# Redesigning a minibinder against a bacterial DUF3788 protein

Our target is a bacterial protein containing a DUF3788 domain, and the sequence here may be just one domain of it.

Target sequence: MEIRLLSEENVYPTNEVLEIILGESYVVFNEFIEIITNKNIGLGVEWRYYKDGKSWLCKVSLKKKTFFWLSVWDGYFKIGFYFAEKNSSEIENLDIANTIKEDFKVSKKIGKLIPLAISMNRKEQITDVLKIIEYKKNLK

The site combines a helical stretch with neighboring loops, and we approach it with an 85-residue minibinder.

Starting design: PPSKEAQEAGAKLIKKGVKEFKKLKKEVEKLPPSERSEKLRGLFKAAGNVIKLLVERAKENPSSRPSVAARIARIVRLLRRAMAQ

Backbone model:
Amino acid sequence: MEIRLLSEENVYPTNEVLEIILGESYVVFNEFIEIITNKNIGLGVEWRYYKDGKSWLCKVSLKKKTFFWLSVWDGYFKIGFYFAEKNSSEIENLDIANTIKEDFKVSKKIGKLIPLAISMNRKEQITDVLKIIEYKKNLK
Amino acid sequence: PPSKEAQEAGAKLIKKGVKEFKKLKKEVEKLPPSERSEKLRGLFKAAGNVIKLLVERAKENPSSRPSVAARIARIVRLLRRAMAQ
């Protein structure tokens, strides 16, 4: 059973905290954040404490459009996109790992949205996430 | 899968790592209030939560003990680095 980390509202996810929690995946996290926040992609990042889930999450957005939330786990981080059901066929056609598509197919709806989750611990996974970000950037 | 000998060595190293964590935590608790000591207390809180998860995993799955031990040792090294600053 996965247990949520960063559960203390008064323990902000500083770089030192993140390095302890993520371990070897901290390098992957840093590279990912640098890529998505550079001028070419331009996403903003904001850590927020969510009381209903009792954890800090990183909200990633551009202007008023939220792209995903990022959560931190023991040795990996998880990226959570949310898509409308009508977008399912286009996601299936993206050139990304089949495991992501398989997980999305069985993902349970939350209201009108379907979560697409990716657990990250290797640099090679960043490319797939960037393709999903680009897809979402072009949605209305 | 790790040998029985490696699992036993892992259990000893886990105990050692937890003992070192508690020792360092007591040192931080003695610090007078400051911006630095508050940052260190938060860091130790986060580390304690991770170590608790790792110890539970090693209890439930003895084959995980060598990797849990290595992970705790890395956490202790990071905490010492933070305290030296």

The target offers hydrophobic side chains, including Val17, Ile20 and Ile21, alongside acidic ones, including Glu8, Glu16 and Asp74. The binder meets them with helices 2 and 3. All structures and outcomes are computed rather than measured, with each change in binding reflecting how a structure prediction model rates that variant's interface. Every round starts from the best design so far, the baseline.

## Lys39 to Arg

We begin on binder helix 2 with Lys39 to Arg, which gives a large predicted gain. Both side chains form a salt bridge with target Glu16, so the contacts alone don't explain it. Arginine's broad guanidinium group may offer the carboxylate better hydrogen-bonding geometry. Arg39 enters the baseline.

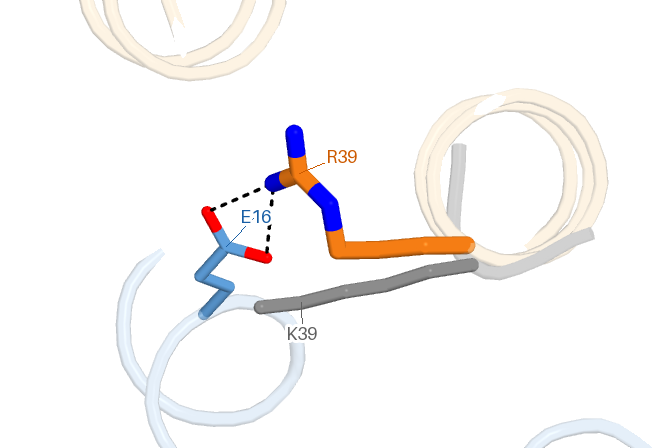
Lys39 to Arg beside target Glu16, with the old side chain gray, the new one orange and target residues blue. The close-ups each come from a single predicted structure, whose polar contacts are dashed; the description keeps to bonds found in a majority of the models.

## Val50 to Tyr

Further along helix 2, Val50 to Tyr leaves the prediction about level. Valine touches target Leu5 and Ile21. Tyrosine also reaches target Ile20 and Asp74, hydrogen bonding to Asp74 and the Ile21 backbone. However, binder Leu53 loses target Leu5, and binder Arg71 loses its hydrogen bond to the target's Ile20 backbone. These changes may cancel out, and we keep valine.

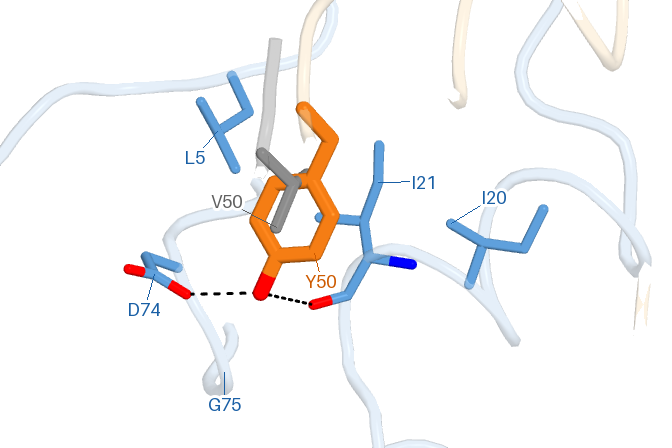
Val50 to Tyr among target Leu5, Ile20, Ile21 and Asp74.

## Arg41 to Lys and Arg74 to Ser

Together, Arg41 to Lys on helix 2 and Arg74 to Ser on helix 3 come out behind in the prediction. Position 41 has no steady target contact either way. Binder Arg74 rests against target Glu24, a contact the short serine loses. That may be the cost, although neither replacement is tested alone. The baseline stands.

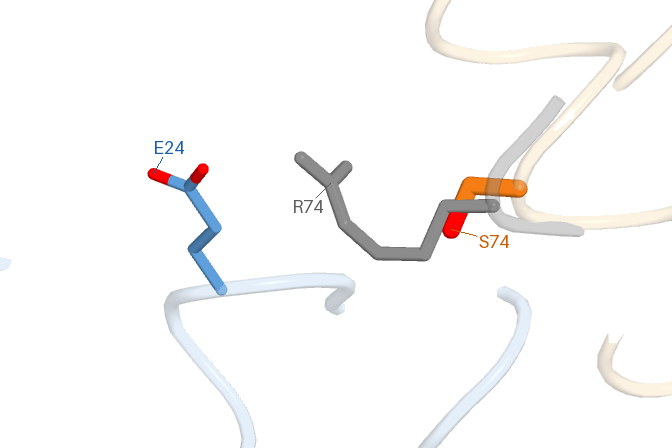
Arg74 to Ser near target Glu24.

## Leu43 to Phe and Leu79 to Lys

Next come Leu43 to Phe and Leu79 to Lys, with a large predicted loss. Leu43, on helix 2, nestles against target Glu16, Val17 and Ile20, while Leu79 meets that same Ile20 from helix 3. The variant cannot be placed reliably on the target, so we have no new contacts to read. A bulky ring and a charge plausibly suit this hydrophobic patch poorly, and both leucines stay.

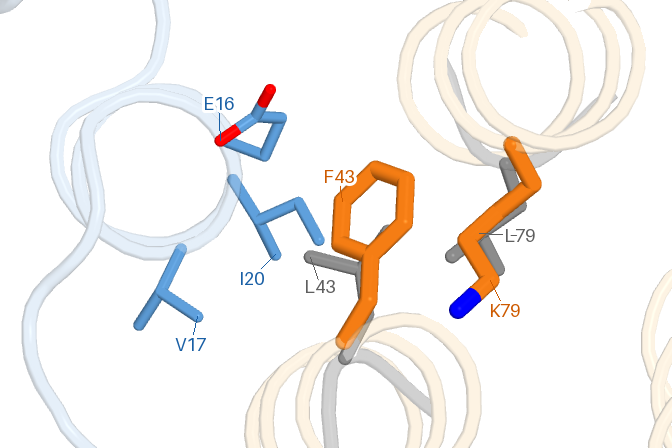
Leu43 to Phe and Leu79 to Lys, with target Glu16, Val17 and Ile20.

## Glu27 to Lys and Lys45 to Gln

Pairing Glu27 to Lys with Lys45 to Gln brings a predicted gain. Position 27, on helix 1, makes no steady target contact before or after. On helix 2, Gln45 trades lysine's salt bridge with target Glu8 for a hydrogen bond and touches target Val11. Binder Asn49 also gains a hydrogen bond to Glu8. The benefit could come from this rearrangement or from the charge reversal at position 27, and both replacements carry forward.

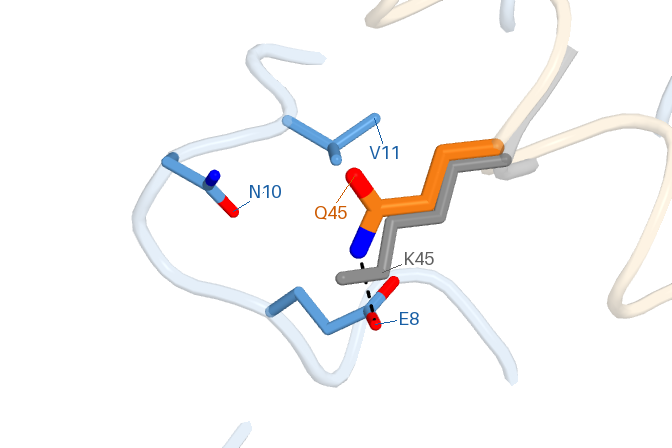
Lys45 to Gln beside target Glu8, Asn10 and Val11.

## Leu43 to His and Leu53 to Phe

With Leu43 to His and Leu53 to Phe, both on helix 2, the design falls far behind in the prediction. His43 retains target Glu16 but loses Val17 and Ile20. Phe53 retains target Ile3 and exchanges Leu5 for Asp74. Binder Arg74 and Leu79 also lose target Gly23 and Ile20, respectively. Poorer hydrophobic coverage is a likely cause, and neither replacement is kept.

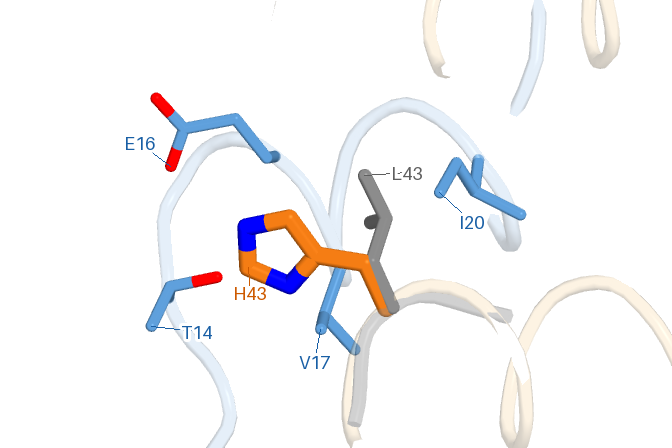
Leu43 to His near target Thr14, Glu16, Val17 and Ile20.

## Leu43 to Gln and Ile75 to Val

Leu43 to Gln, combined with Ile75 to Val on helix 3, produces a large predicted loss. Polar Gln43 holds only target Glu16, and the shorter Val75 just grazes target Ile20. Binder Ala46 loses target Val17, while binder Ala47 and Leu79 lose Ile20. The whole hydrophobic cluster appears to loosen, so we return to the baseline.

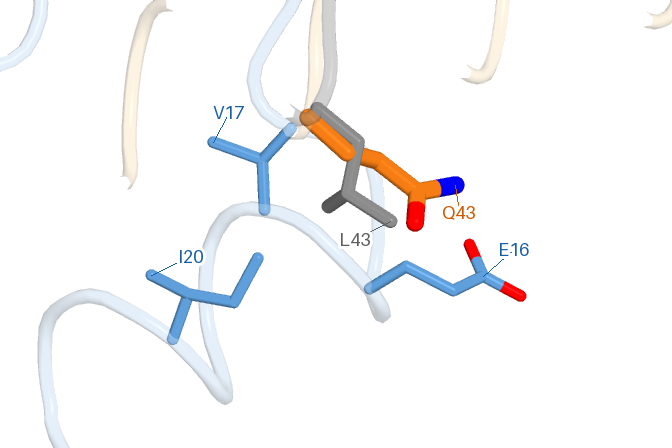
Leu43 to Gln facing target Glu16, Val17 and Ile20.

## Val50 to Leu

Val50 to Leu makes little predicted difference. The side chain's contacts shift from target Leu5 and Ile21 to Ile20 and Asp74, apparently an even exchange. The baseline keeps valine.

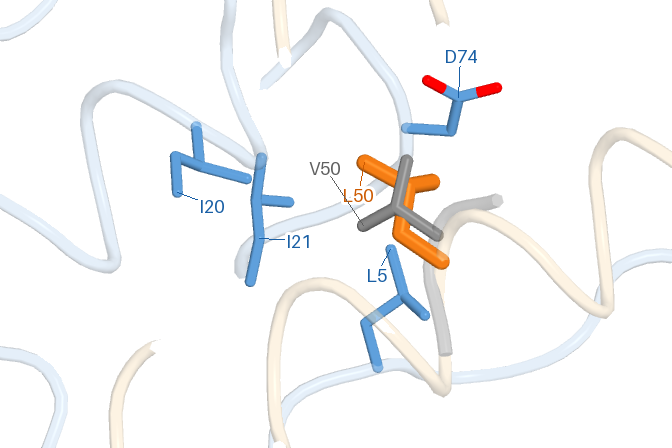
Val50 to Leu among target Leu5, Ile20, Ile21 and Asp74.

## Gln45 to Val

Changing Gln45 to Val ends in a predicted near tie. Valine still touches target Glu8 and Val11, but its side chain cannot hydrogen bond. This suggests that glutamine's bond to Glu8 is dispensable. Gln45 nevertheless remains.

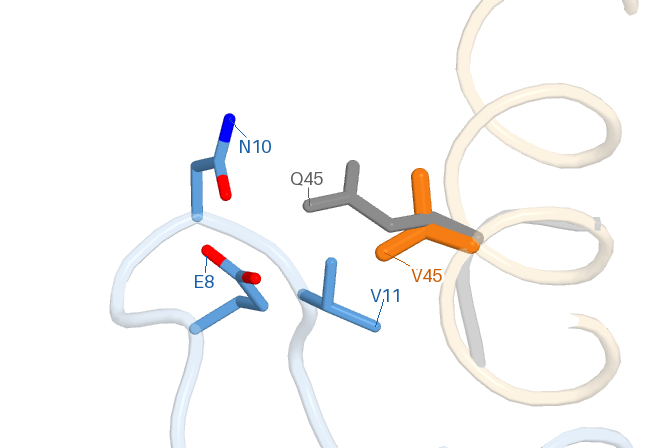
Gln45 to Val beside target Glu8, Asn10 and Val11.

## Gly42 to Lys

For Gly42 to Lys, on helix 2, the prediction hardly moves. Glycine only brushes target Val11, whereas lysine lies against target Asn10 and hydrogen bonds to its backbone. Restraining a flexible side chain may offset the new contact. We keep glycine.

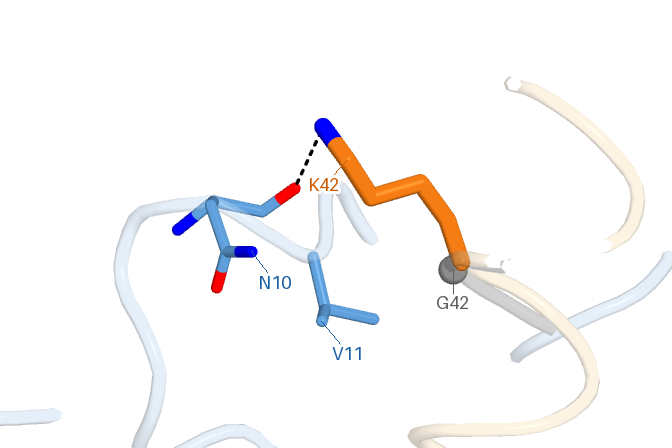
Gly42 to Lys near target Asn10 and Val11.

## Gln45 to Ile and Asn49 to His

Gln45 to Ile and Asn49 to His, a turn apart on helix 2, come out about even in the prediction. Both hydrogen bonds to target Glu8 disappear, and binder Ala46 loses target Val17. Ile45 still meets target Val11, and His49 leans against Glu8. This edge of the site seems tolerant, and the baseline is unchanged.

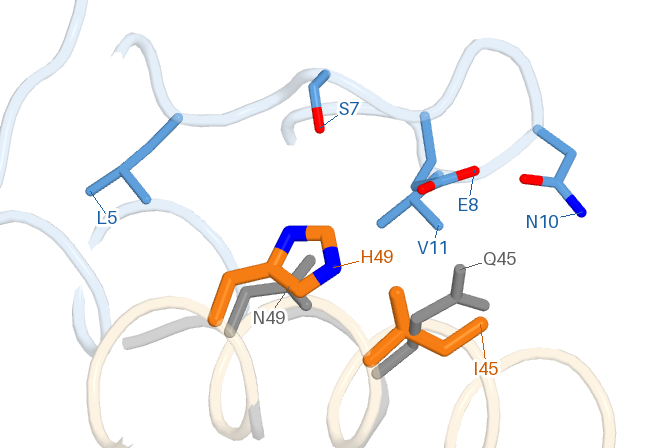
Gln45 to Ile and Asn49 to His, with target Leu5, Ser7, Glu8, Asn10 and Val11.

## Leu53 to Ile

Leu53 to Ile yields no clear predicted change. Both isomers touch target Ile3 and Leu5, so this loop apparently accepts either branching pattern. Leucine stays.

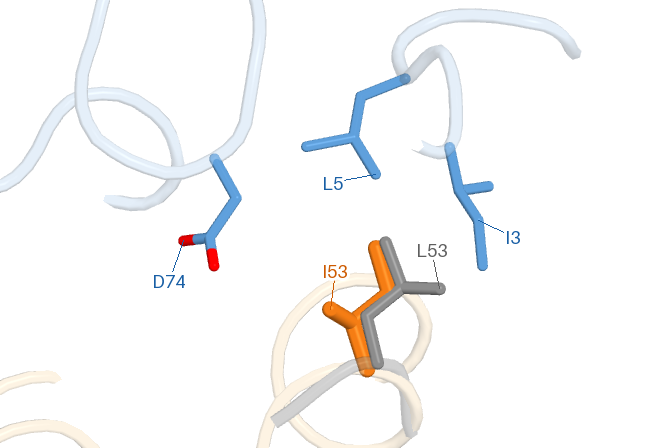
Leu53 to Ile near target Ile3, Leu5 and Asp74.

## Arg81 to Leu

On helix 3, Arg81 to Leu roughly matches the baseline in the prediction. A salt bridge with target Glu19 vanishes, and leucine finds no steady partner. That bridge probably contributes little, as is common for charge pairs exposed to water. We retain Arg81.

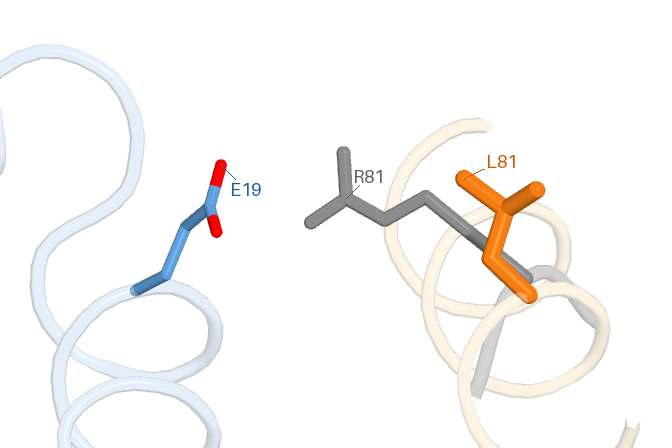
Arg81 to Leu beside target Glu19.

## Asn49 to Tyr

Asn49 to Tyr gives a predicted loss. The hydrogen bond to target Glu8 gives way to contact with target Leu5, while binder Gln45 gains a hydrogen bond to target Asn10. The His49 variant also lacks the Glu8 bond without falling behind, so tyrosine's bulk may be the problem. Asparagine remains.

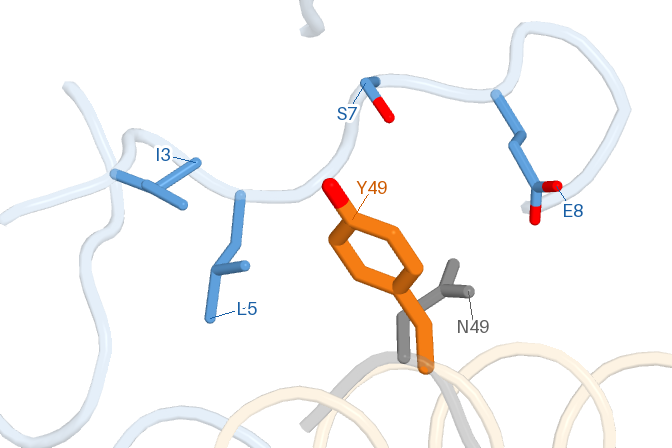
Asn49 to Tyr among target Ile3, Leu5, Ser7 and Glu8.

## Leu43 to Ile and Val50 to Ala

Combining Leu43 to Ile with Val50 to Ala puts the design far behind in the prediction. Ile43 keeps target Glu16 and Ile20 but misses Val17, and the small Ala50 loses target Leu5 and Ile21. Thinner hydrophobic contact at either position could be responsible. Both replacements are dropped.

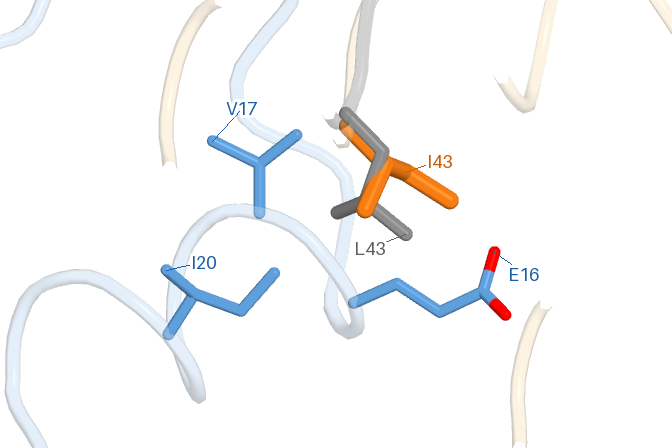
Leu43 to Ile facing target Glu16, Val17 and Ile20.

## Val50 to Leu and Leu54 to Lys

On helix 2, Val50 to Leu and Leu54 to Lys come out ahead in the prediction. Leu50 again shifts from target Leu5 and Ile21 to Ile20 and Asp74. Where Leu54 scarcely reaches target Asp74, lysine settles against it and forms a salt bridge. Binder Arg57 gains a hydrogen bond to the target's Met1 backbone, while binder Leu53 loses target Leu5.

Because Val50 to Leu alone is neutral on this same baseline, the gain points to Lys54, probably through charge pairing, though it might need Leu50 beside it. Both are kept.

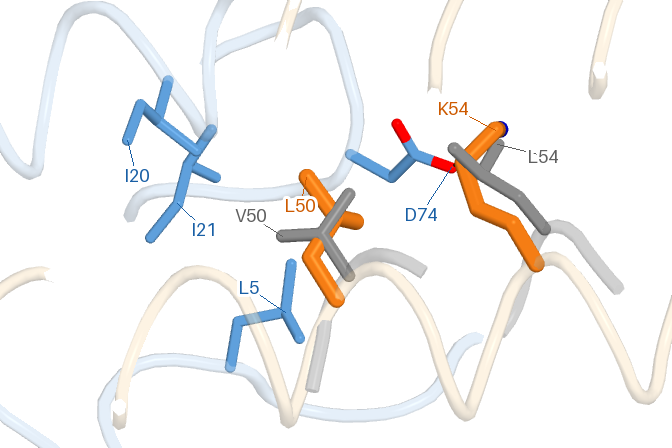
Val50 to Leu and Leu54 to Lys, with target Leu5, Ile20, Ile21 and Asp74.

## What this target wants

The best design overall carries Glu27 to Lys, Lys39 to Arg, Lys45 to Gln, Val50 to Leu and Leu54 to Lys. It shows a large predicted gain over the start, with a confidently modelled interface.

Final design: PPSKEAQEAGAKLIKKGVKEFKKLKKKVEKLPPSERSERLRGLFQAAGNLIKLKVERAKENPSSRPSVAARIARIVRLLRRAMAQ

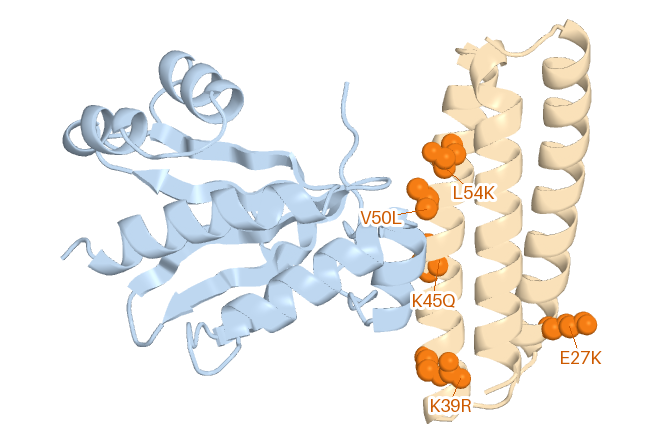
The final complex, with the target pale blue, the binder pale orange and side chains that differ from the start as orange spheres.

The predictions favor a hydrophobic center over target Val17 and Ile20, built from binder Leu43, Ala46, Ala47, Leu50, Ile75, Leu78 and Leu79. Leucine is the safest choice at position 43: every variant replacing it falls far behind, although each also carries a second replacement.

Around that center, they favor well-placed positive charges, with binder Arg39 facing target Glu16, and binder Lys54 joining Arg71 at target Asp74. Binder position 45 accepts glutamine or a branched hydrophobic residue, and position 53 accepts leucine or isoleucine.

They argue against tyrosine at position 49 and, on the less certain evidence of paired replacements, against losing binder Arg74 or making the center smaller or more polar. An extra contact does not guarantee a predicted gain, so we judge each replacement by what happens across the whole interface.